The surface covered by this nanobody, on an aspartyl protease family protein from Bacteroidota, combined a hydrophobic patch of helix and strand residues, an acidic aspartate, and a loop offering backbone hydrogen bonds.

Target: MNIKLKIQKIPPGGSHIFVKGKIGGKKVTYLIDTGASKSVIDKTYVEKHFSELHVVESKHSTTGLGATYDKSSFITIPNIQIGDFIIPKKEFGLLDLSMINTAYQQAGLDPIIVIIGGDILLKYKGIIDYKNKLIKLYSK

Starting binder: EVQLVESGGGLVQAGGSLRLSCVASGITHSISSMAWYRQPPGNERDWVATIFRGFPSSADSVKGRFTVSRDNAKNTLYLQMNSLEPEDTATYYCWDLFRQIWGQGTLVTVSS

Predicted starting complex, target first:
Amino acid sequence: MNIKLKIQKIPPGGSHIFVKGKIGGKKVTYLIDTGASKSVIDKTYVEKHFSELHVVESKHSTTGLGATYDKSSFITIPNIQIGDFIIPKKEFGLLDLSMINTAYQQAGLDPIIVIIGGDILLKYKGIIDYKNKLIKLYSK
Amino acid sequence: EVQLVESGGGLVQAGGSLRLSCVASGITHSISSMAWYRQPPGNERDWVATIFRGFPSSADSVKGRFTVSRDNAKNTLYLQMNSLEPEDTATYYCWDLFRQIWGQGTLVTVSS
């Protein structure tokens, strides 16, 4: 399935890739990030719109010299639409995206709710077509 | 294993400048999204500046005075702090967005 991308130049760093979709019937913006291994969803958005869903925590008890690890949290969200492409359910990592969305707002851009990473892109054989400004996803 | 180590903190007079460094070790590639936070004495950590996939941004309270940058070859995040004010006094932490790892922090004290 071919899904329209918005390719936004963001000086000095290059381009960011956005796609529209829906989560639970609500319109949202996704960022495509091939550098992210696991797809993530905004923690604040989940607290506001999916407070009834179970959050799974992974404890990080390791304290190293010069570093402290935060806990990792995960949530399974049903009925993900990337454009018109449907994912029945997907486990996301929870991250606070507020500082990124502040930066996007300062640049006049829509906030992002999900960062689509390598796990989705590999599973659905994602093809990012910069020429035609499309992402192609395949269920089989 | 990943470690973040901040350096470059110290005592500086108001109006002065400092450059903080955060060296990431145990990472061989893909450090593209990192941030600076600060914790003033007796307060919570506040966001200062982020570089996200090459896109820098900063909090309004430091905009125009602080600049975040990154040297990929050295796996180092920088915070250039100019026109320092006493309210900039804090422990400054670097943070890796996707790995959710904090450094130990470096203390900055700005005297009047």
């Amino acid at each position: 399935m071919n899904i329209k991308l918005k390719i936004q130049k963001i000086p000095p760093g290059g381009s960011h890739i956005f796609v529209k979709g829906k989560i639970g019937g609500k319109k949202v913006t996704y960022l495509i990030d091939t550098g992210a291994s696991k797809s993530v969803i905004d923690k604040t958005y989940v607290e506001k719109h999916f407070s009834e869903l179970h959050v799974v925590e992974s404890k990080h008890s390791t304290t190293g010299l010069g570093a402290t690890y935060d806990k990792s949290s995960f949530i399974t969200i049903p009925n993900i639409q990337i454009g018109d492409f449907i994912i029945p359910k997907k486990e996301f990592g929870l991250l606070d995206l507020s500082m990124i969305n502040t930066a996007y707002q300062q640049a006049g851009l829509d906030p992002i709710i999900v960062i689509i990473g390598g796990d989705i892109l590999l599973k659905y054989k994602g093809i990012i077509d910069y020429k035609n400004k499309l992402i192609k996803l395949y269920s089989k | 294993e990943v470690q973040l180590v901040e350096s470059g903190g110290g005592l500086v007079q108001a109006g002065g400048s400092l450059r903080l460094s955060c060296v990431a070790s145990g990472i061989t590639h893909s450090i593209s999204s990192m941030a600076w936070y600060r914790q003033p004495p007796g307060n919570e950590r506040d966001w200062v500046a982020t570089i996200f996939r090459g896109f820098p941004s900063s909090a309004d309270s430091v905009k125009g005075r602080f600049t975040v940058s990154r040297d990929n070859a050295k796996n180092t995040l920088y915070l250039q702090m100019n026109s320092l004010e006493p309210e900039d006094t804090a422990t400054y932490y670097c943070w890796d967005l996707f790995r959710q790892i904090w450094g130990q922090g470096t203390l900055v004290t700005v005297s009047s």

All structures and binding effects described here were computed, not measured. Numbering runs sequentially along each chain, without an antibody scheme. Each round modified the best design so far, called the baseline.

Round 1 changed binder F to Y at position 52, S to W at 58 and F to D at 98. In CDR2, F52 had nestled among target H16, L31, I100, Y104 and I115, while S58 grazed target Q106. In CDR3, F98 had touched target A36, L95 and I115. Predicted affinity fell sharply. No reliable pose emerged, possibly because polar groups or added bulk disrupted the hydrophobic fit.

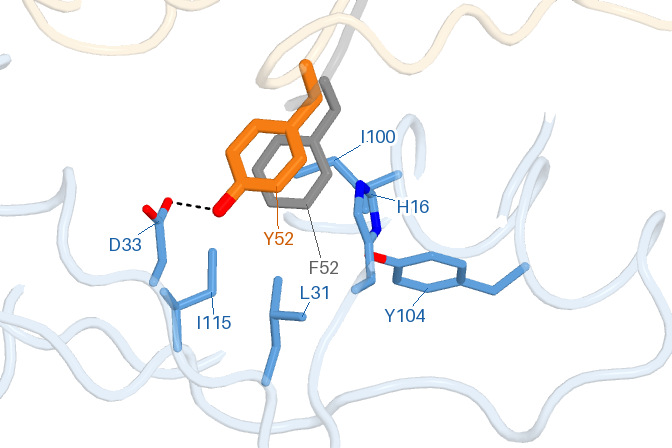
F to Y at 52 (old side chain gray, new orange), with target H16, L31, I100 and Y104 in blue. Each close-up shows one of several predicted models, with close polar atoms joined by dashes; some don't hold up in repeat predictions, and the text doesn't count them.

Round 2 substituted P to L at 56, S to T at 58 and Q to Y at 100. Binder P56 had touched target P12, S58 had skimmed target Q106, and Q100 had touched target L95 while pairing backbones with target D70. Modelled binding was on par with the baseline, which stayed. Binder Y100 added contacts with target S72 and L94, but L56 and T58 found no lasting partner, so gains and losses may have cancelled.

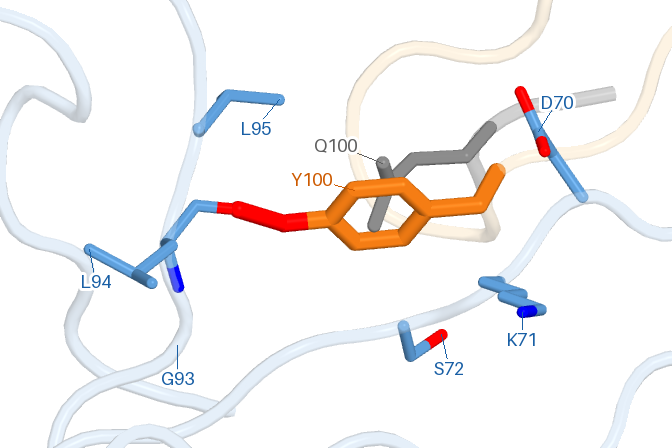
Q to Y at 100, with target D70, S72, L94 and L95.

Round 3 changed only Q to R at 100, the CDR3 position beside target D70 and L95. This seemed to leave predicted affinity intact and was not kept. Arginine traded target L95 for S72 and the L94 backbone. Its backbone bond to target D70 persisted, perhaps explaining the tolerance.

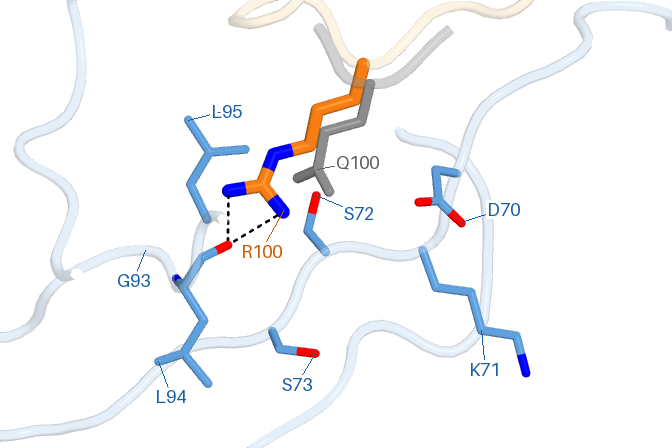
Q to R at 100, with target D70, S72 and L94.

Round 4 combined H to N at 29, R to K at 53 and F to L at 55. Binder H29, in CDR1, had no stable contact, R53 had bonded to target H16 and D33, and F55 had touched target I10, H16, A103 and Y104. The predictions made this binder superior, and it became the baseline. Binder N29 stayed unengaged, K53 preserved the backbone bond to target H16 and salt bridge to D33, and L55 gave up only target H16. Smaller side chains may have fitted more comfortably, though the contacts did not explain the gain.

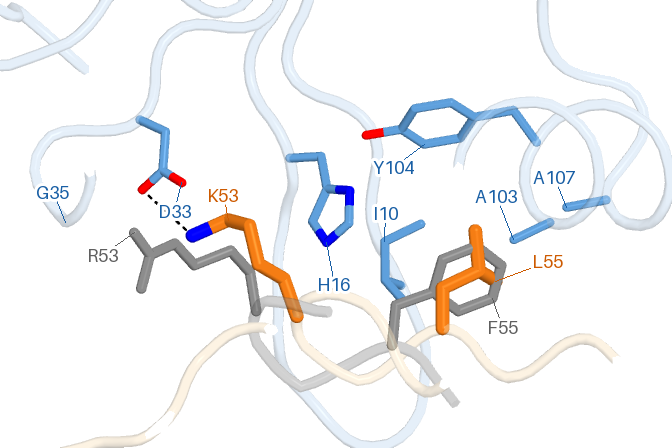
F to L at 55 and R to K at 53, with target I10, H16, D33 and Y104.

Round 5 changed F to M at 52, in the hydrophobic pocket, and W to G at 95, which had rested against target D70. The pair was predicted to reduce affinity greatly and was dropped. Binder M52 lost target Y104 and I115, and G95 made no lasting contact. An underfilled pocket or a floppier CDR3 could have been responsible.

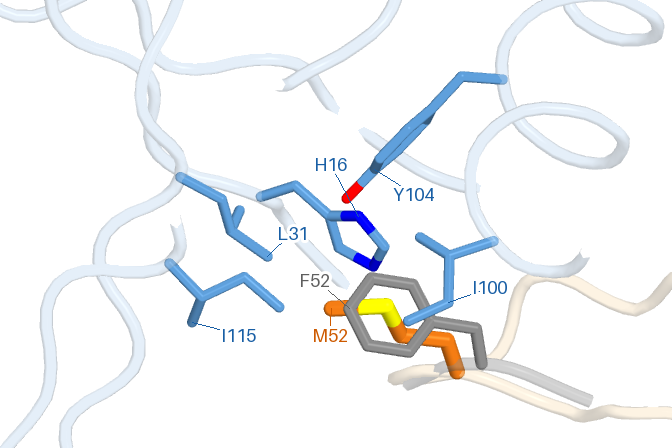
F to M at 52, with target L31, I100, Y104 and I115.

Round 6 substituted F to V at 98, where the ring had met target A36, L95 and I115. Predicted affinity stayed about the same, and the baseline stood. Valine made no consistent contact, suggesting that the ring's packing had contributed little overall.

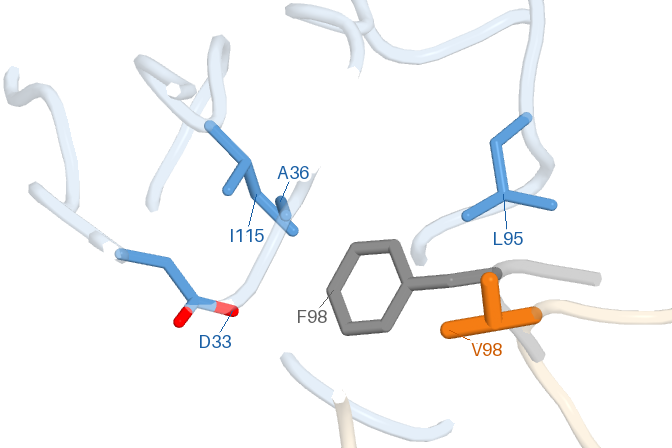
F to V at 98, with target D33, A36, L95 and I115.

Round 7 changed S to L at 57, Q to N at 100 and I to F at 101. Binder S57 had touched target A103 and bonded to the M99 backbone, Q100 had met target D70 and L95, and I101 had touched target Y69. Computed binding was far worse than the baseline's, so none was kept. Binder N100 gained target S72 and F101 reached target A67, but L57 lost the hydrogen bond and binder L97 left target I100. Bulk at 57 may have pushed the binder off the helix.

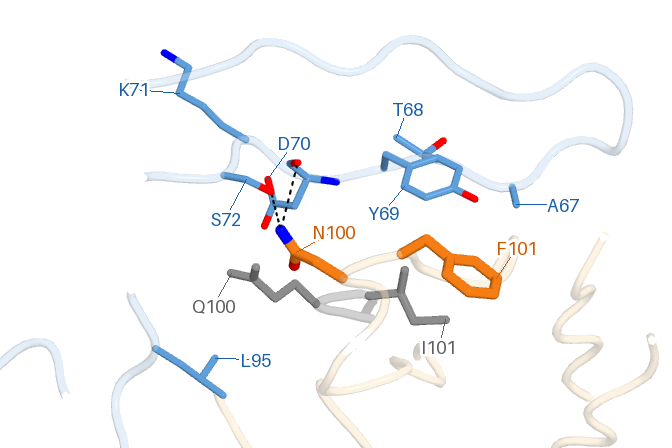
Q to N at 100 and I to F at 101, with target A67, Y69, D70 and S72.

Round 8 paired F to Y at 98, beside target A36, L95 and I115, with Q to R at 100, beside target D70 and L95. This seemed to enhance predicted affinity, and both entered the baseline. Binder Y98 kept the ring's contacts, reached target G35 and hydrogen-bonded to target D33, while R100 bonded to the target L94 backbone. Since arginine alone had been neutral on an earlier baseline, the hydroxyl meeting the carboxylate was the likelier cause.

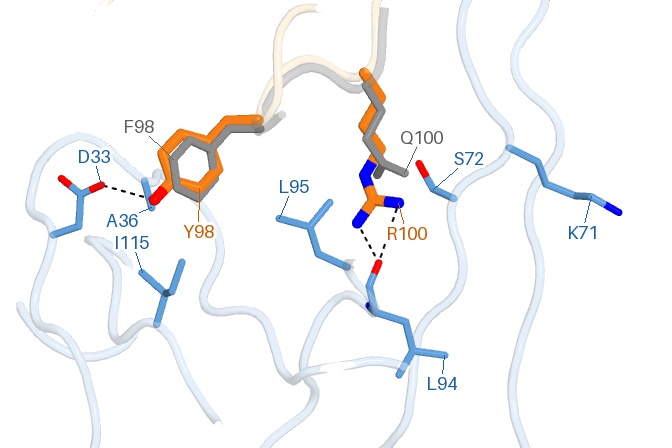
F to Y at 98 and Q to R at 100, with target D33, A36, L94 and L95.

Round 9 substituted F to I at 52, L to F at 97 and R to H at 100. Binder F52 had filled the pocket, L97 had touched target L95 and I100, and R100 had bonded to target D70 and L94. The binder was predicted to be far inferior and was discarded. Binder I52 retained only target I100, F97 exchanged that residue for the target's own L97, and H100 lost the bond to target L94. Poorer hydrophobic packing was a plausible cause.

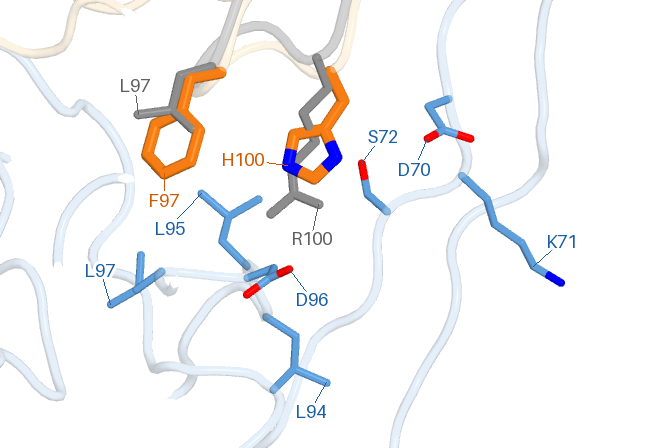
R to H at 100 and L to F at 97, with target D70, L94, L95 and L97.

Round 10 changed G to P at 54, L to R at 97 and R to Q at 100. Binder G54 had brushed target I10, L97 had lain against target L95 and I100, and R100 had bonded to target D70 and L94. The set was predicted to reduce affinity severely and was rejected. No dependable pose remained. A buried charge or a proline-distorted CDR2 might have been to blame.

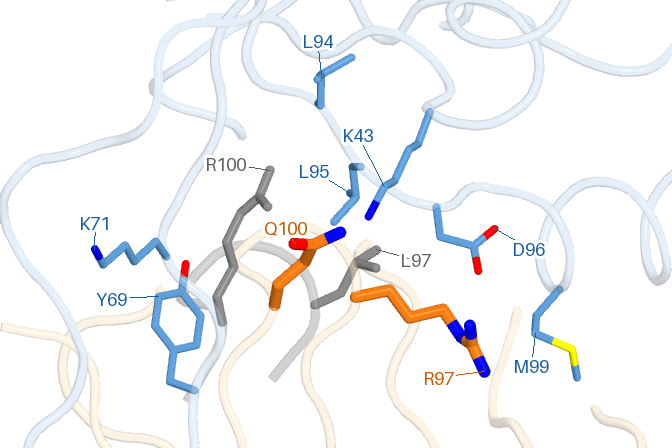
R to Q at 100 and L to R at 97, with target L94, L95 and M99.

Round 11 tried K to R at 53 and Y to F at 98, both partners of target D33, with S to V at 57, beside target M99 and A103. Predicted affinity went down, leaving the baseline unchanged. Binder R53 kept the salt bridge, but F98 and V57 lost their hydrogen bonds to target D33 and M99, respectively, which may have outweighed the new contacts with target I32 and T102.

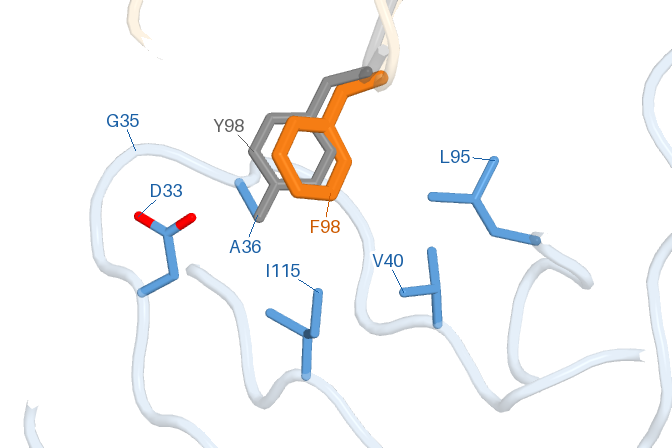
Y to F at 98, with target D33, G35 and A36.

Round 12 changed L to V at 55, which had touched target I10, A103 and Y104, and R to Y at 100, which had bonded to target D70 and L94. Modelled binding was worse, and the baseline stayed. Binder Y100 kept both bonds, whereas V55 touched only target I10 and H16. Valine was perhaps too short to reach the helix.

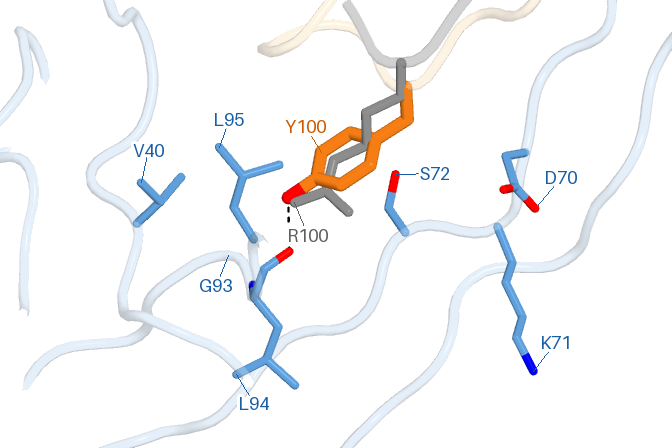
R to Y at 100, with target D70, L94 and L95.

Round 13 substituted L to Y at binder position 97, against target L95 and I100. This seemed to diminish predicted affinity and was not retained. Tyrosine lost target I100, and neighbouring binder Y98 lost target L95, suggesting that the ring was too bulky here.

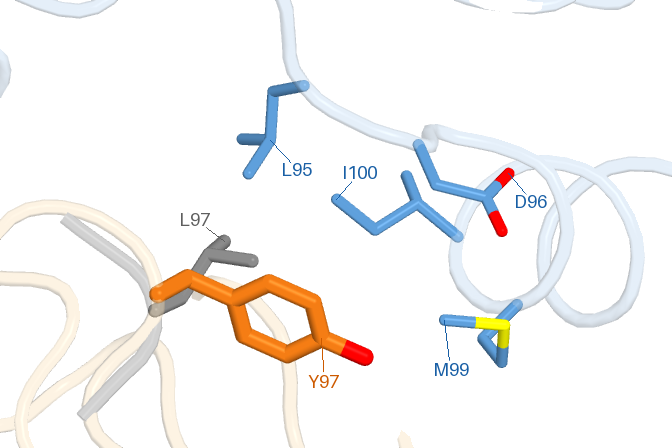
L to Y at 97, with target L95, M99 and I100.

Round 14 changed S to G at 57, where serine had touched target A103 and bonded to the M99 backbone. In predicted binding this made the design superior, and it became the baseline. Glycine only grazed target A103 and Q106, but the backbone of binder S58 gained a hydrogen bond to Q106. Removing the side chain presumably let the chain settle against the helix.

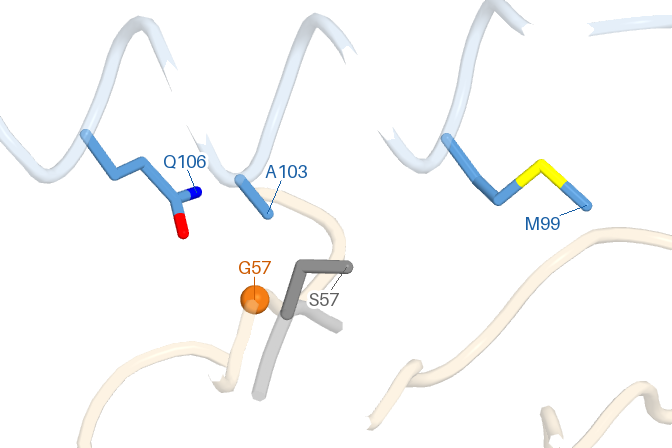
S to G at 57, with target M99, A103 and Q106.

Round 15 substituted S to A at 58, the partner of target Q106. This was predicted to preserve affinity, and the baseline stood. Alanine kept the hydrogen bond, which came from the backbone and apparently needed no hydroxyl.

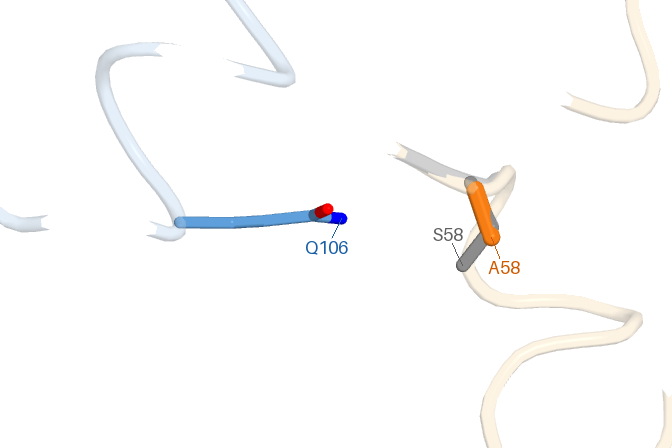
S to A at 58, with target Q106.

Round 16 changed F to H at 52, in the pocket, and Y to K at 98, which had spanned target D33, G35, A36, L95 and I115. Predicted affinity went down, and neither was kept. Binder H52 hydrogen-bonded to target Y104 and K98 formed a salt bridge with target D33, but between them they lost target L31, L95 and I115. The polar gains apparently could not repay the lost packing.

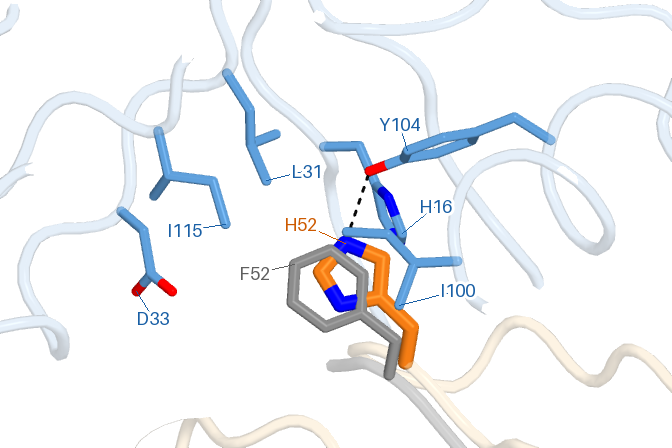
F to H at 52, with target H16, L31, Y104 and I115.

The best design came from round 14 and was predicted to bind far better than the start. Its new residues were N29, K53, L55, G57, Y98 and R100.

Final binder: EVQLVESGGGLVQAGGSLRLSCVASGITNSISSMAWYRQPPGNERDWVATIFKGLPGSADSVKGRFTVSRDNAKNTLYLQMNSLEPEDTATYYCWDLYRRIWGQGTLVTVSS

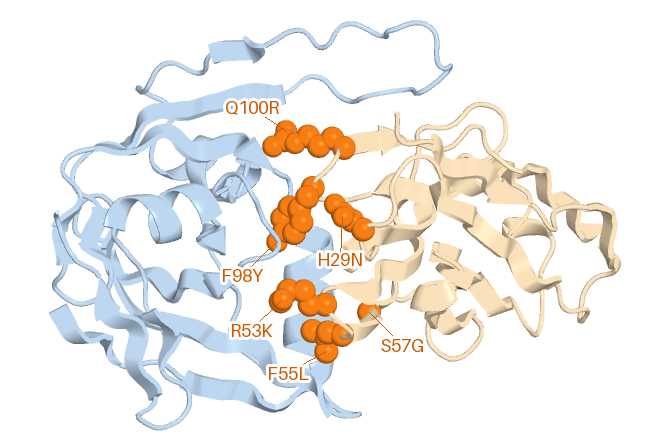
The final complex, with the target pale blue, the binder pale orange and side chains differing from the start as orange spheres.

Overall, the predictions favored a hydrophobic centre on the binder: phenylalanine at 52 to fill the pocket, and leucines at 55 and 97 against the target helix. Around target D33, they favored a positive charge at binder position 53 and a hydrogen-bonding tyrosine at 98. Glycine suited binder position 57, while 58 and 100 bonded through their backbones and tolerated other side chains. The binder's framework added W47 against the helix and W102 along the loop. The predictions argued against a large ring at 97 and, less certainly because those substitutions came in groups, against replacing binder F52 or W95, shortening 55, enlarging 57, or placing a charge at 97 or 98.